# A minibinder against a Halomarina 2'-5' RNA ligase family protein

## The starting interface

The target is a 2'-5' RNA ligase family protein from Halomarina, possibly a single domain of it.

Target sequence: MYSLNAPIPADVETVARELQADLPEGCRPRDRLTLVVKRVGEGETDHRELAGRAREALSGASASHARLGGVGTFGDENGPVVHLRVESPDLERLHRRLCRSFDPVPDIESENYVPHVTLGRGGDAGAGTSFCEREVEPVEWQVSDLLLWSNRWREPVTSLALGR

Starting binder: MPRPLTDEEERANERVFREAEEAVRERGRRISFQDAFEDGFLAAVAAGELPEELRDFDFDFII

Co-folded model of the target and the binder:
């Protein structure tokens, strides 16, 4: 299975790792930090075909501006999903563009897509909500490329440039 | 850094993902994708098809 991920800058990673160190009891930190733009190629194994489709879908797309918003949670029966909010109308547009070429995952993609960086999962819902009160440095950056990421191999298989 | 998935683990993970999508499509707003996926993952761990160490790992398919 593959995804198109926005690279995470070193200063964003630093903010995320500092927050992860202080996660509430029972909130399990995610090992890898990712900013998913679109999940692609469920059941497909030829990454060259996926890369070709992705390049065509991204043709003429501009670089995306992104900014850290703050800490948020998604509510769930299995406990809260604690994350960094990524404020980016540009990434939301890029996601909708990609949904024209790749079927959206129900519930979490298309009109429900929220750009974010997951910090951890689980624990008490009240503790997760209280954690959202933390102030976050409003780091801003440009997303000038996407990574075609292999979940099986735990690595990017190629990089896809965006315009200026 | 977690190791690559085996062929069996990749097939089990793909199955869990597809079953979660089907569950959400069939039940609409009665189940979230995240809950459907985590329920299927834990069932696959109990069946010995996936290792529990992947639970809080870096799957890019869930939130």

The 63-residue binder has three helices. Its N-terminal loop and the start of helix 1 meet target Arg152 and Trp153, and helix 1 continues past target Met1, Glu42, Val105 and Pro106. Helix 2 touches the target's Val105–Ile108 and Asp76–Asn78 loops. Helix 3 and the C-terminus lie among target arginines, including Arg30, Arg39 and Arg121.

All structures and binding outcomes here come from computation, and none has been measured. Each mutant is built from, and compared with, the best design so far, called the working design. Mutations always refer to binder residues.

## Helix 1 and the C-terminal segment

Asp7Glu + Glu10Thr + Phe33Trp is predicted to weaken binding greatly, and the mutant has no reliable placement. In the starting design, binder Asp7 and Glu10 engage target Arg152, while Phe33 rests against target Val105, Asp107 and Ile108. The larger tryptophan may crowd that loop, though the changes beside Arg152 could matter as much.

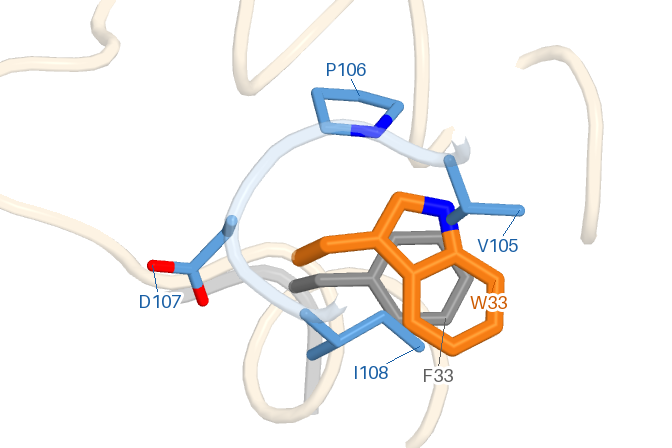
Phe33Trp overlaid on the earlier pose beside target Val105–Ile108, with the old side chain gray, the new one orange and target residues blue, as in all close-ups. In every panel, a dashed line is a polar contact in that particular model; only those that persist from model to model count as bonds in the text.

Phe17Arg + Phe59Tyr + Asp60Tyr is predicted to diminish binding. Binder Asp60 forms salt bridges with target Arg30 and Arg32 and hydrogen bonds with Ser3, Asn5 and Trp149, whereas tyrosine only grazes Arg30. Binder Tyr59 finds no lasting partner, and Arg17 trades contact with target Val105 for a hydrogen bond to the Gly41 backbone. Losing an acid in so basic a site is a plausible cause.

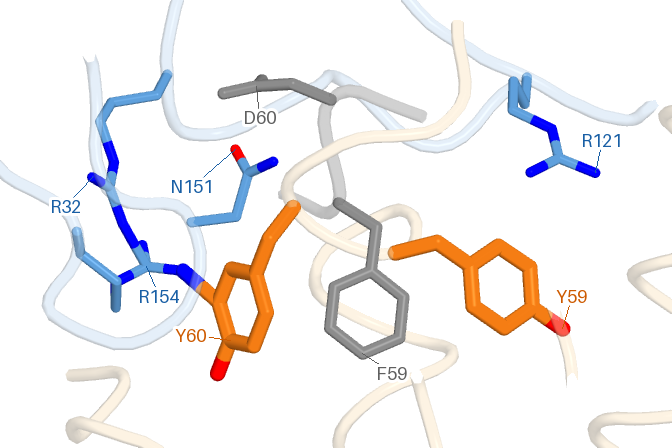
Asp60Tyr and Phe59Tyr near target Arg32, Arg121, Asn151 and Arg154, with the old binder overlaid on the new pose.

With Asp35Tyr + Phe59His + Phe61Glu, predicted binding weakens sharply and the binder's position becomes uncertain. Binder Phe61 lies against target Met1, Arg39 and Asn151, and glutamate would replace its broad nonpolar face with a charge. Tyrosine at 35 may also disturb the hydrogen bonds to target Glu77 and Asn78.

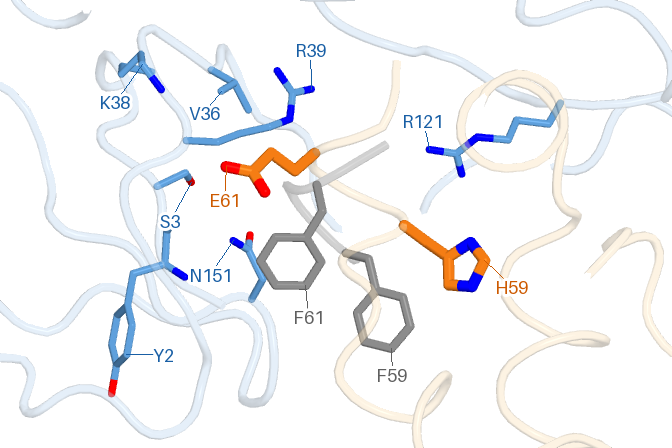
Phe61Glu and Phe59His near target Tyr2, Arg39, Arg121 and Asn151.

Glu14Gln + Ile63Tyr is predicted to strengthen binding and becomes the working design. Binder Gln14 keeps its contact with target Met1, reaches Glu42 and Gly43, and hydrogen-bonds to the Glu42 backbone. A neutral amide probably suits this acidic loop better than glutamate does. Binder Tyr63 only brushes its target neighbors, including Phe74 and His116, where isoleucine sits more closely, so its contacts do not explain the gain. Binder Glu38 also acquires a salt bridge to target Arg121.

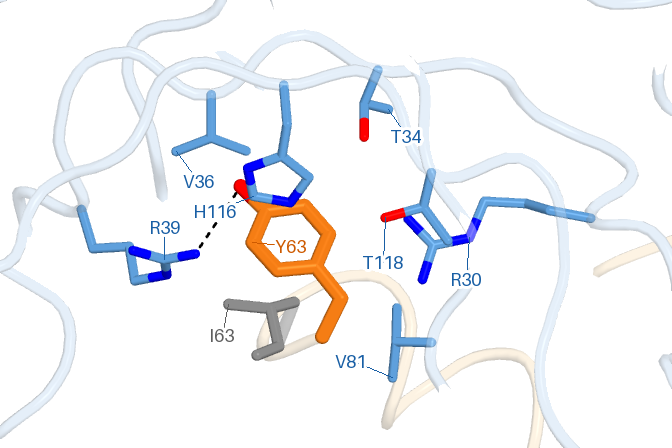
Ile63Tyr among target Arg30, Arg39, Val81, His116 and Thr118.

## Helix 2 and the Asp76–Asn78 loop

Glu21His + Gln34Glu + Asp35Pro is predicted to diminish binding severely, leaving no dependable model of the complex. Binder Asp35 hydrogen-bonds to target Asn78, which proline cannot do, and proline may distort helix 2. Glutamate at 34 also brings another negative charge toward the target's acidic Asp76 and Glu77.

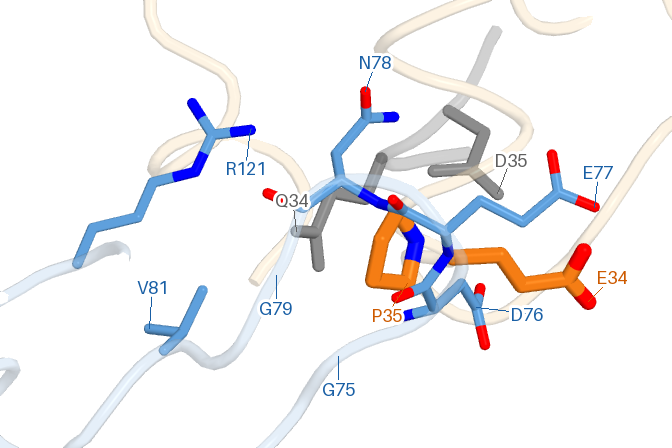
Asp35Pro and Gln34Glu overlaid on the earlier pose beside target Gly75–Gly79, Val81 and Arg121.

For Asp35Asn + Glu38Gly + Phe57Ile, the prediction is much weaker binding, with no settled orientation. Asparagine should relieve the repulsion between binder Asp35 and target Asp76 and Glu77. Glycine, however, removes the side chain that links binder position 38 to target Asn78 and Arg121, and may loosen the helix. Binder Phe57 has only light contacts to lose.

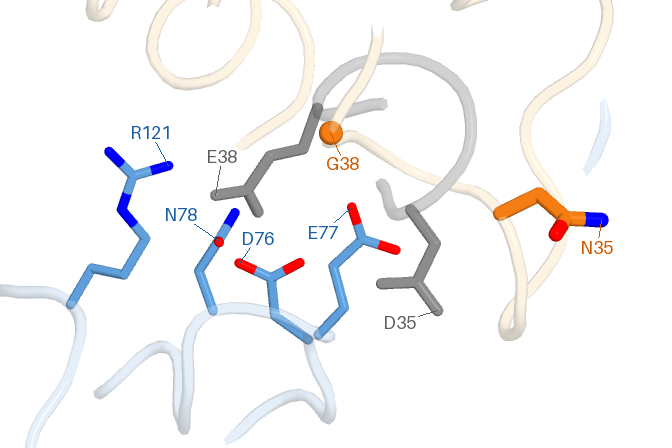
Asp35Asn and Glu38Gly near target Asp76, Glu77, Asn78 and Arg121.

## Around target Arg152 and the Val105–Ile108 loop

Leu5His + Arg25Phe + Asp58Asn is predicted to weaken binding substantially, and the mutant cannot be docked with confidence. Binder Leu5 lies along target Arg152 and pairs with its backbone, an arrangement that histidine may disturb. The mutant also alters the contact of binder Arg25 with target Pro106 and removes the charge that pairs Asp58 with target Arg154.

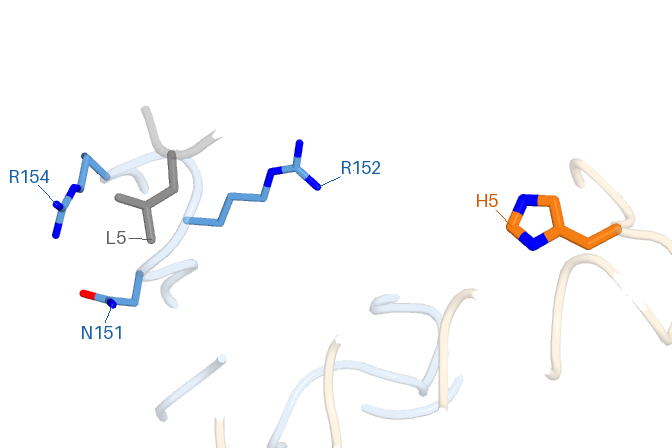
Leu5His overlaid on the earlier pose beside target Asn151, Arg152 and Arg154.

Arg25Trp + Phe33His + Phe59Leu brings a large predicted loss of binding and an unresolved pose. Histidine puts a polar ring where binder Phe33 meets the nonpolar target Val105 and Ile108, which may be costly. Its effect cannot be separated from those of the binder's Trp25 and Leu59, at positions facing target Pro106 and Arg121.

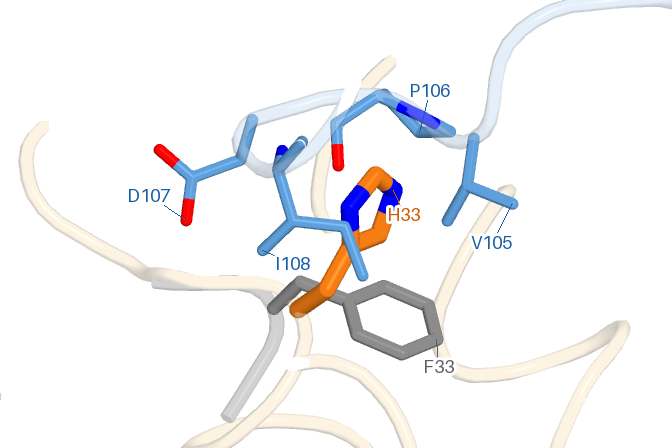
Phe33His overlaid on the earlier pose beside target Val105–Ile108.

Leu5Glu + Glu10Pro + Phe17Lys is predicted to diminish binding drastically, with no credible bound arrangement. Charged residues replace binder Leu5, beside target Arg152, and Phe17, which covers target Met1, Glu42 and Val105. Proline at 10 may additionally disrupt helix 1 where it meets target Met1 and Arg152.

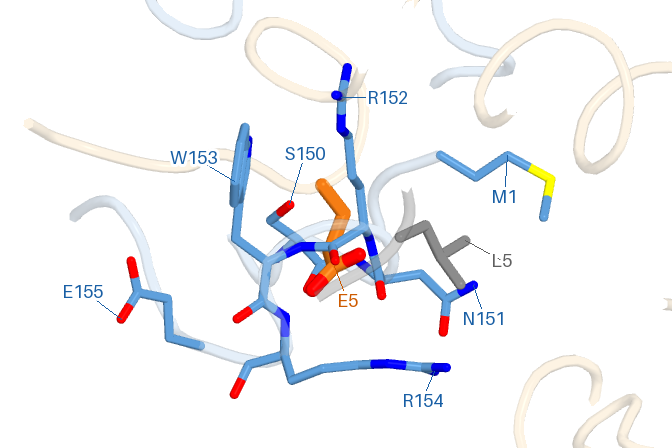
Leu5Glu overlaid on the earlier pose near target Met1 and Ser150–Glu155.

Glu10Asp + Phe33Met + Phe59Leu is predicted to boost binding, and all three mutations are carried forward. Binder Met33 preserves the contacts with target Val105, Asp107 and Ile108, perhaps because a flexible nonpolar chain adapts well to this loop. Binder Leu59 adds a backbone hydrogen bond to target Arg121, which now bonds to binder Gln34 and loses its salt bridge to Glu38. Binder Asp10 stays against target Arg152 but gives up the bond to Met1. Phe59Leu also appears with Arg25Trp + Phe33His, so that earlier loss probably owes more to those partners.

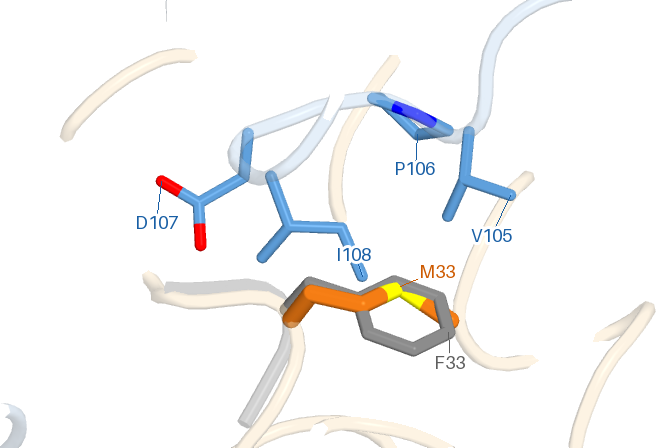
Phe33Met beside target Val105, Pro106, Asp107 and Ile108.

Arg18Lys + Met33Ala + Gln34Glu is predicted to weaken binding heavily, and the binder's location is left in doubt. Alanine is probably too short to cover target Val105 and Ile108. Glutamate could in principle pair with target Arg121 as binder Gln34 does, but it adds charge near the acidic Asp76 loop. Binder Arg18 has no persistent contact at this stage.

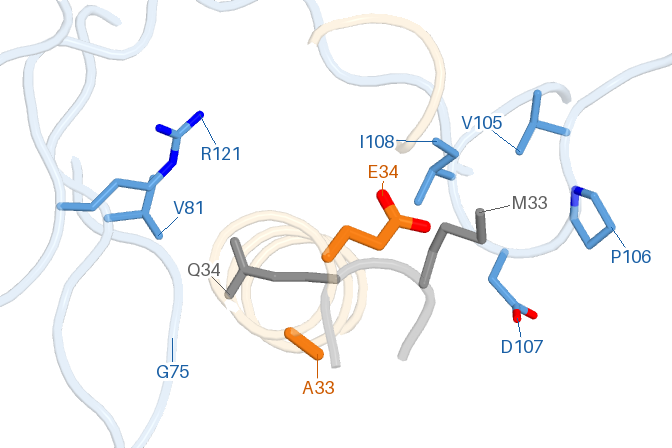
Gln34Glu and Met33Ala near target Gly75, Val81, Val105–Ile108 and Arg121.

## The binder termini and the surface around target Arg39

Under Leu5Glu + Phe17His + Tyr63His, predicted binding falls steeply and no trustworthy pose emerges. Binder Tyr63 now nestles against target Phe74, Val81 and Ile108, a nonpolar patch that the smaller, more polar histidine may cover poorly. Binder Leu5 and Phe17 lose nonpolar character at the same time.

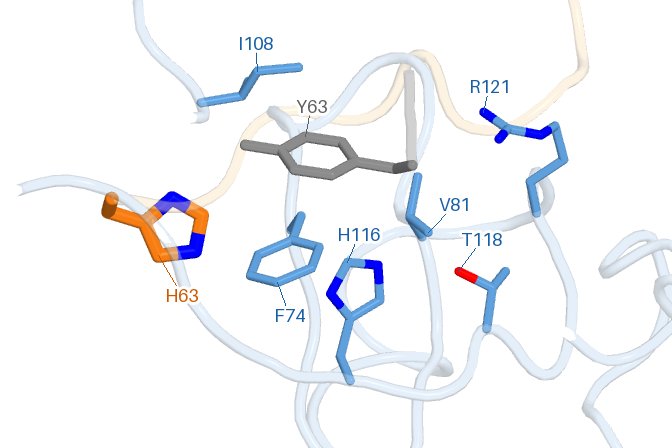
Tyr63His overlaid on the earlier pose among target Phe74, Val81, Ile108, His116, Thr118 and Arg121.

Pro4Leu + Thr6Gln + Phe61Trp is predicted to diminish binding greatly, without a well-defined complex. Binder Phe61 fits among target Met1, Tyr2, Arg39 and Asn151, where tryptophan may be too large. Replacing binder Pro4 also changes the contact with target Trp153 and may slacken the N-terminal loop. Binder Thr6 only skims target Arg152.

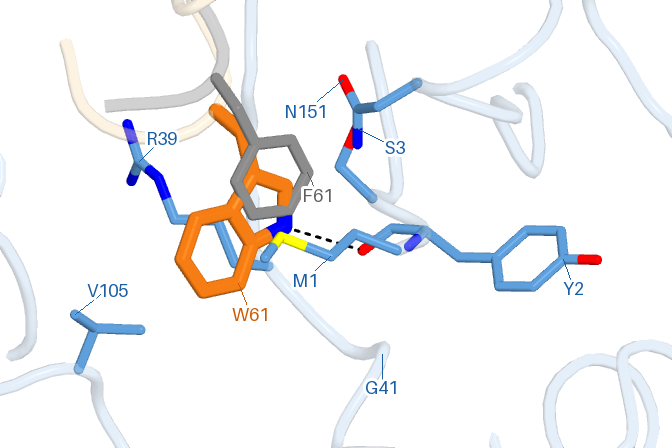
Phe61Trp near target Met1, Tyr2, Ser3, Arg39 and Asn151.

Met33Gln + Gln34Phe + Phe61Met gives far weaker predicted binding and an ambiguous placement. Glutamine at 33 offers a polar tip to target Val105 and Ile108, and phenylalanine at 34 has no side-chain group to accept a conventional hydrogen bond from target Arg121. Methionine at 61 remains nonpolar but lacks the flat ring that the site may prefer.

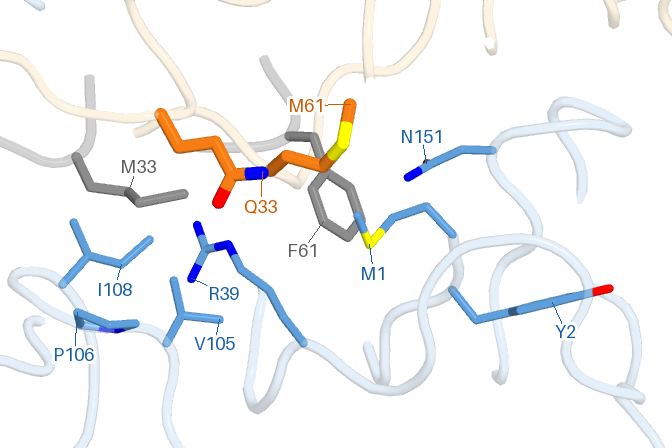
Phe61Met and Met33Gln near target Met1, Tyr2, Arg39, Val105 and Ile108.

Arg18Asn + Phe61Gln + Ile62Tyr is predicted to weaken binding severely, again without a reliable pose. Binder Phe61 and Ile62 both hold target Arg39 through backbone hydrogen bonds, which new side chains could upset by shifting the segment. Every replacement of Phe61 accompanies a large loss, suggesting a preference for phenylalanine, although none is tested alone.

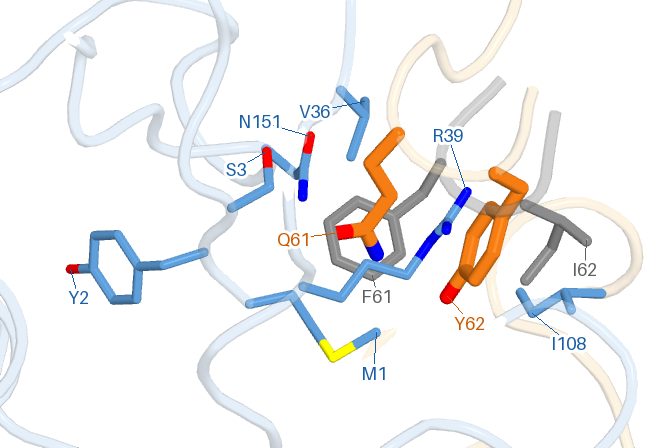
Phe61Gln and Ile62Tyr near target Met1, Tyr2, Val36, Arg39 and Asn151.

## Around target Glu42, Asp31 and Arg154

Glu21Gln + Glu38Arg + Asp58Leu is predicted to strengthen binding and becomes the working design. Binder Glu21 sits near the like charge of target Glu42, whereas Gln21 hydrogen-bonds to it and touches Val105 as well as Pro106. Binder Arg38 reaches target Asn78, where Glu38 no longer has a stable contact. Binder Leu58 gives up the salt bridge to target Arg154, which is evidently dispensable here. Better charge matching may explain the gain, but no mutation is isolated.

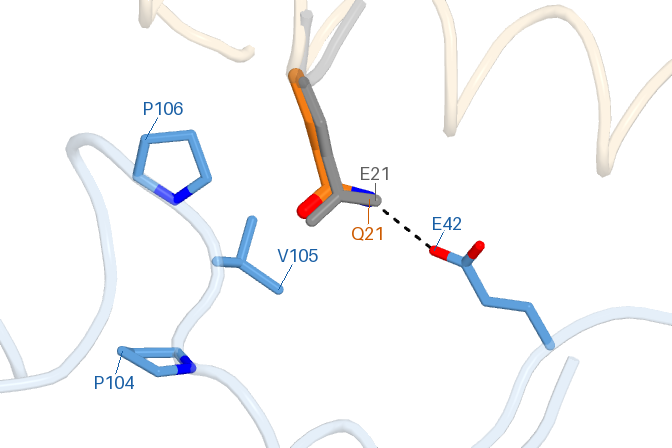
Glu21Gln beside target Glu42, Pro104, Val105 and Pro106.

Met1Gln + Pro2Leu + Asn13Leu is predicted to diminish binding. Binder Gln1 loses a faint contact with target Asp31, while Leu2 and Leu13 sit more closely against target Asp31 and Met1, and Arg38 gains a salt bridge to target Glu77. However, binder Phe17, Met33 and Leu59 lose contact with target Glu42, Pro106 and Arg121, respectively. Those losses may outweigh the gains.

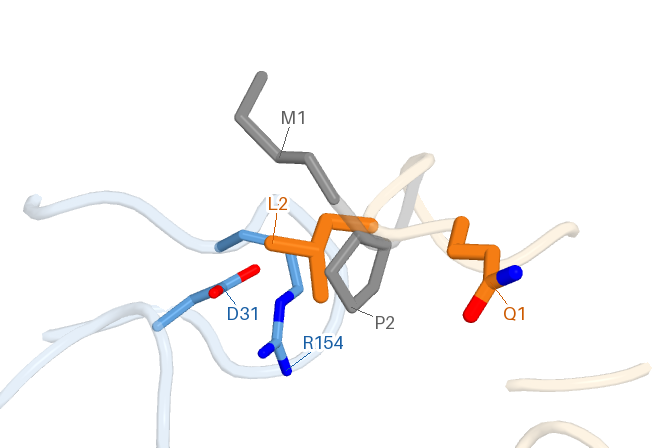
Pro2Leu and Met1Gln near target Asp31 and Arg154.

Phe57Gln + Leu59Val is predicted to leave binding essentially unchanged, and the working design is retained. Binder Gln57 lies against target Arg154 as phenylalanine does. Binder Val59 stays against target Arg121 but loses the backbone hydrogen bond. Both positions appear to allow some variation.

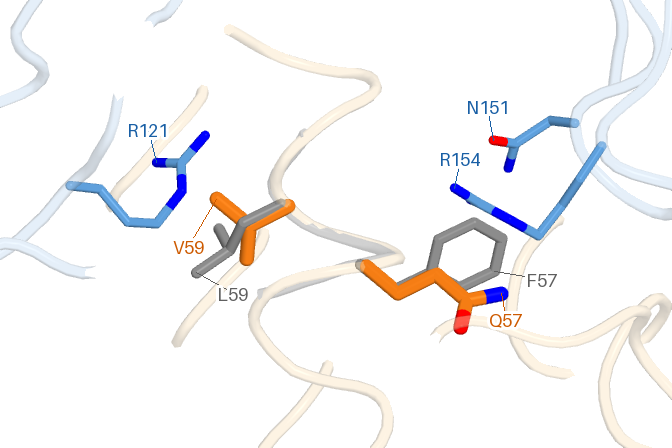
Leu59Val and Phe57Gln near target Arg121, Asn151 and Arg154.

## The assembled interface

The best design carries Glu10Asp + Glu14Gln + Glu21Gln + Phe33Met + Glu38Arg + Asp58Leu + Phe59Leu + Ile63Tyr. It is predicted to bind far more strongly than the starting design, with a confidently modelled interface.

Final binder: MPRPLTDEEDRANQRVFREAQEAVRERGRRISMQDAFRDGFLAAVAAGELPEELRDFLLDFIY

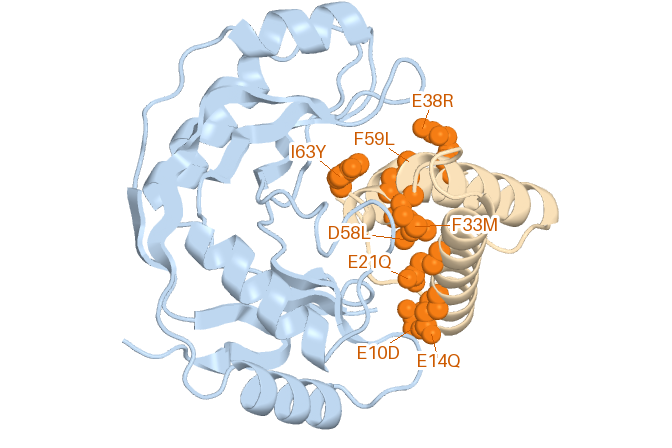
The final complex, with the target pale blue, the binder pale orange and side chains that differ from the start as orange spheres.

Because all mutations come in groups, preferences at single positions remain inferences. The predictions favor nonpolar or aromatic side chains at the main packing sites: binder Leu5 along target Arg152, Phe17 over Met1 and Val105, Met33 against Val105–Ile108, Phe61 beside Tyr2 and Arg39, and Tyr63 against Phe74, Val81 and Ile108. A modest aliphatic residue at binder position 59 suits target Arg121.

Among polar contacts, they favor acids at binder positions 7 and 60, facing target Arg152 and the Arg30 and Arg121 pair. Neutral glutamines suit binder positions 14 and 21 beside target Glu42, and position 34 beside Arg121. Arginine at binder position 38 fits next to target Asn78.

The predictions disfavor replacing binder Phe61 or Asp60, putting charged or more polar residues at positions 5, 17 and 33, and greatly shrinking or enlarging residue 33. They also argue against glutamate at 34 and against proline or glycine at the tested positions within the contacting helices.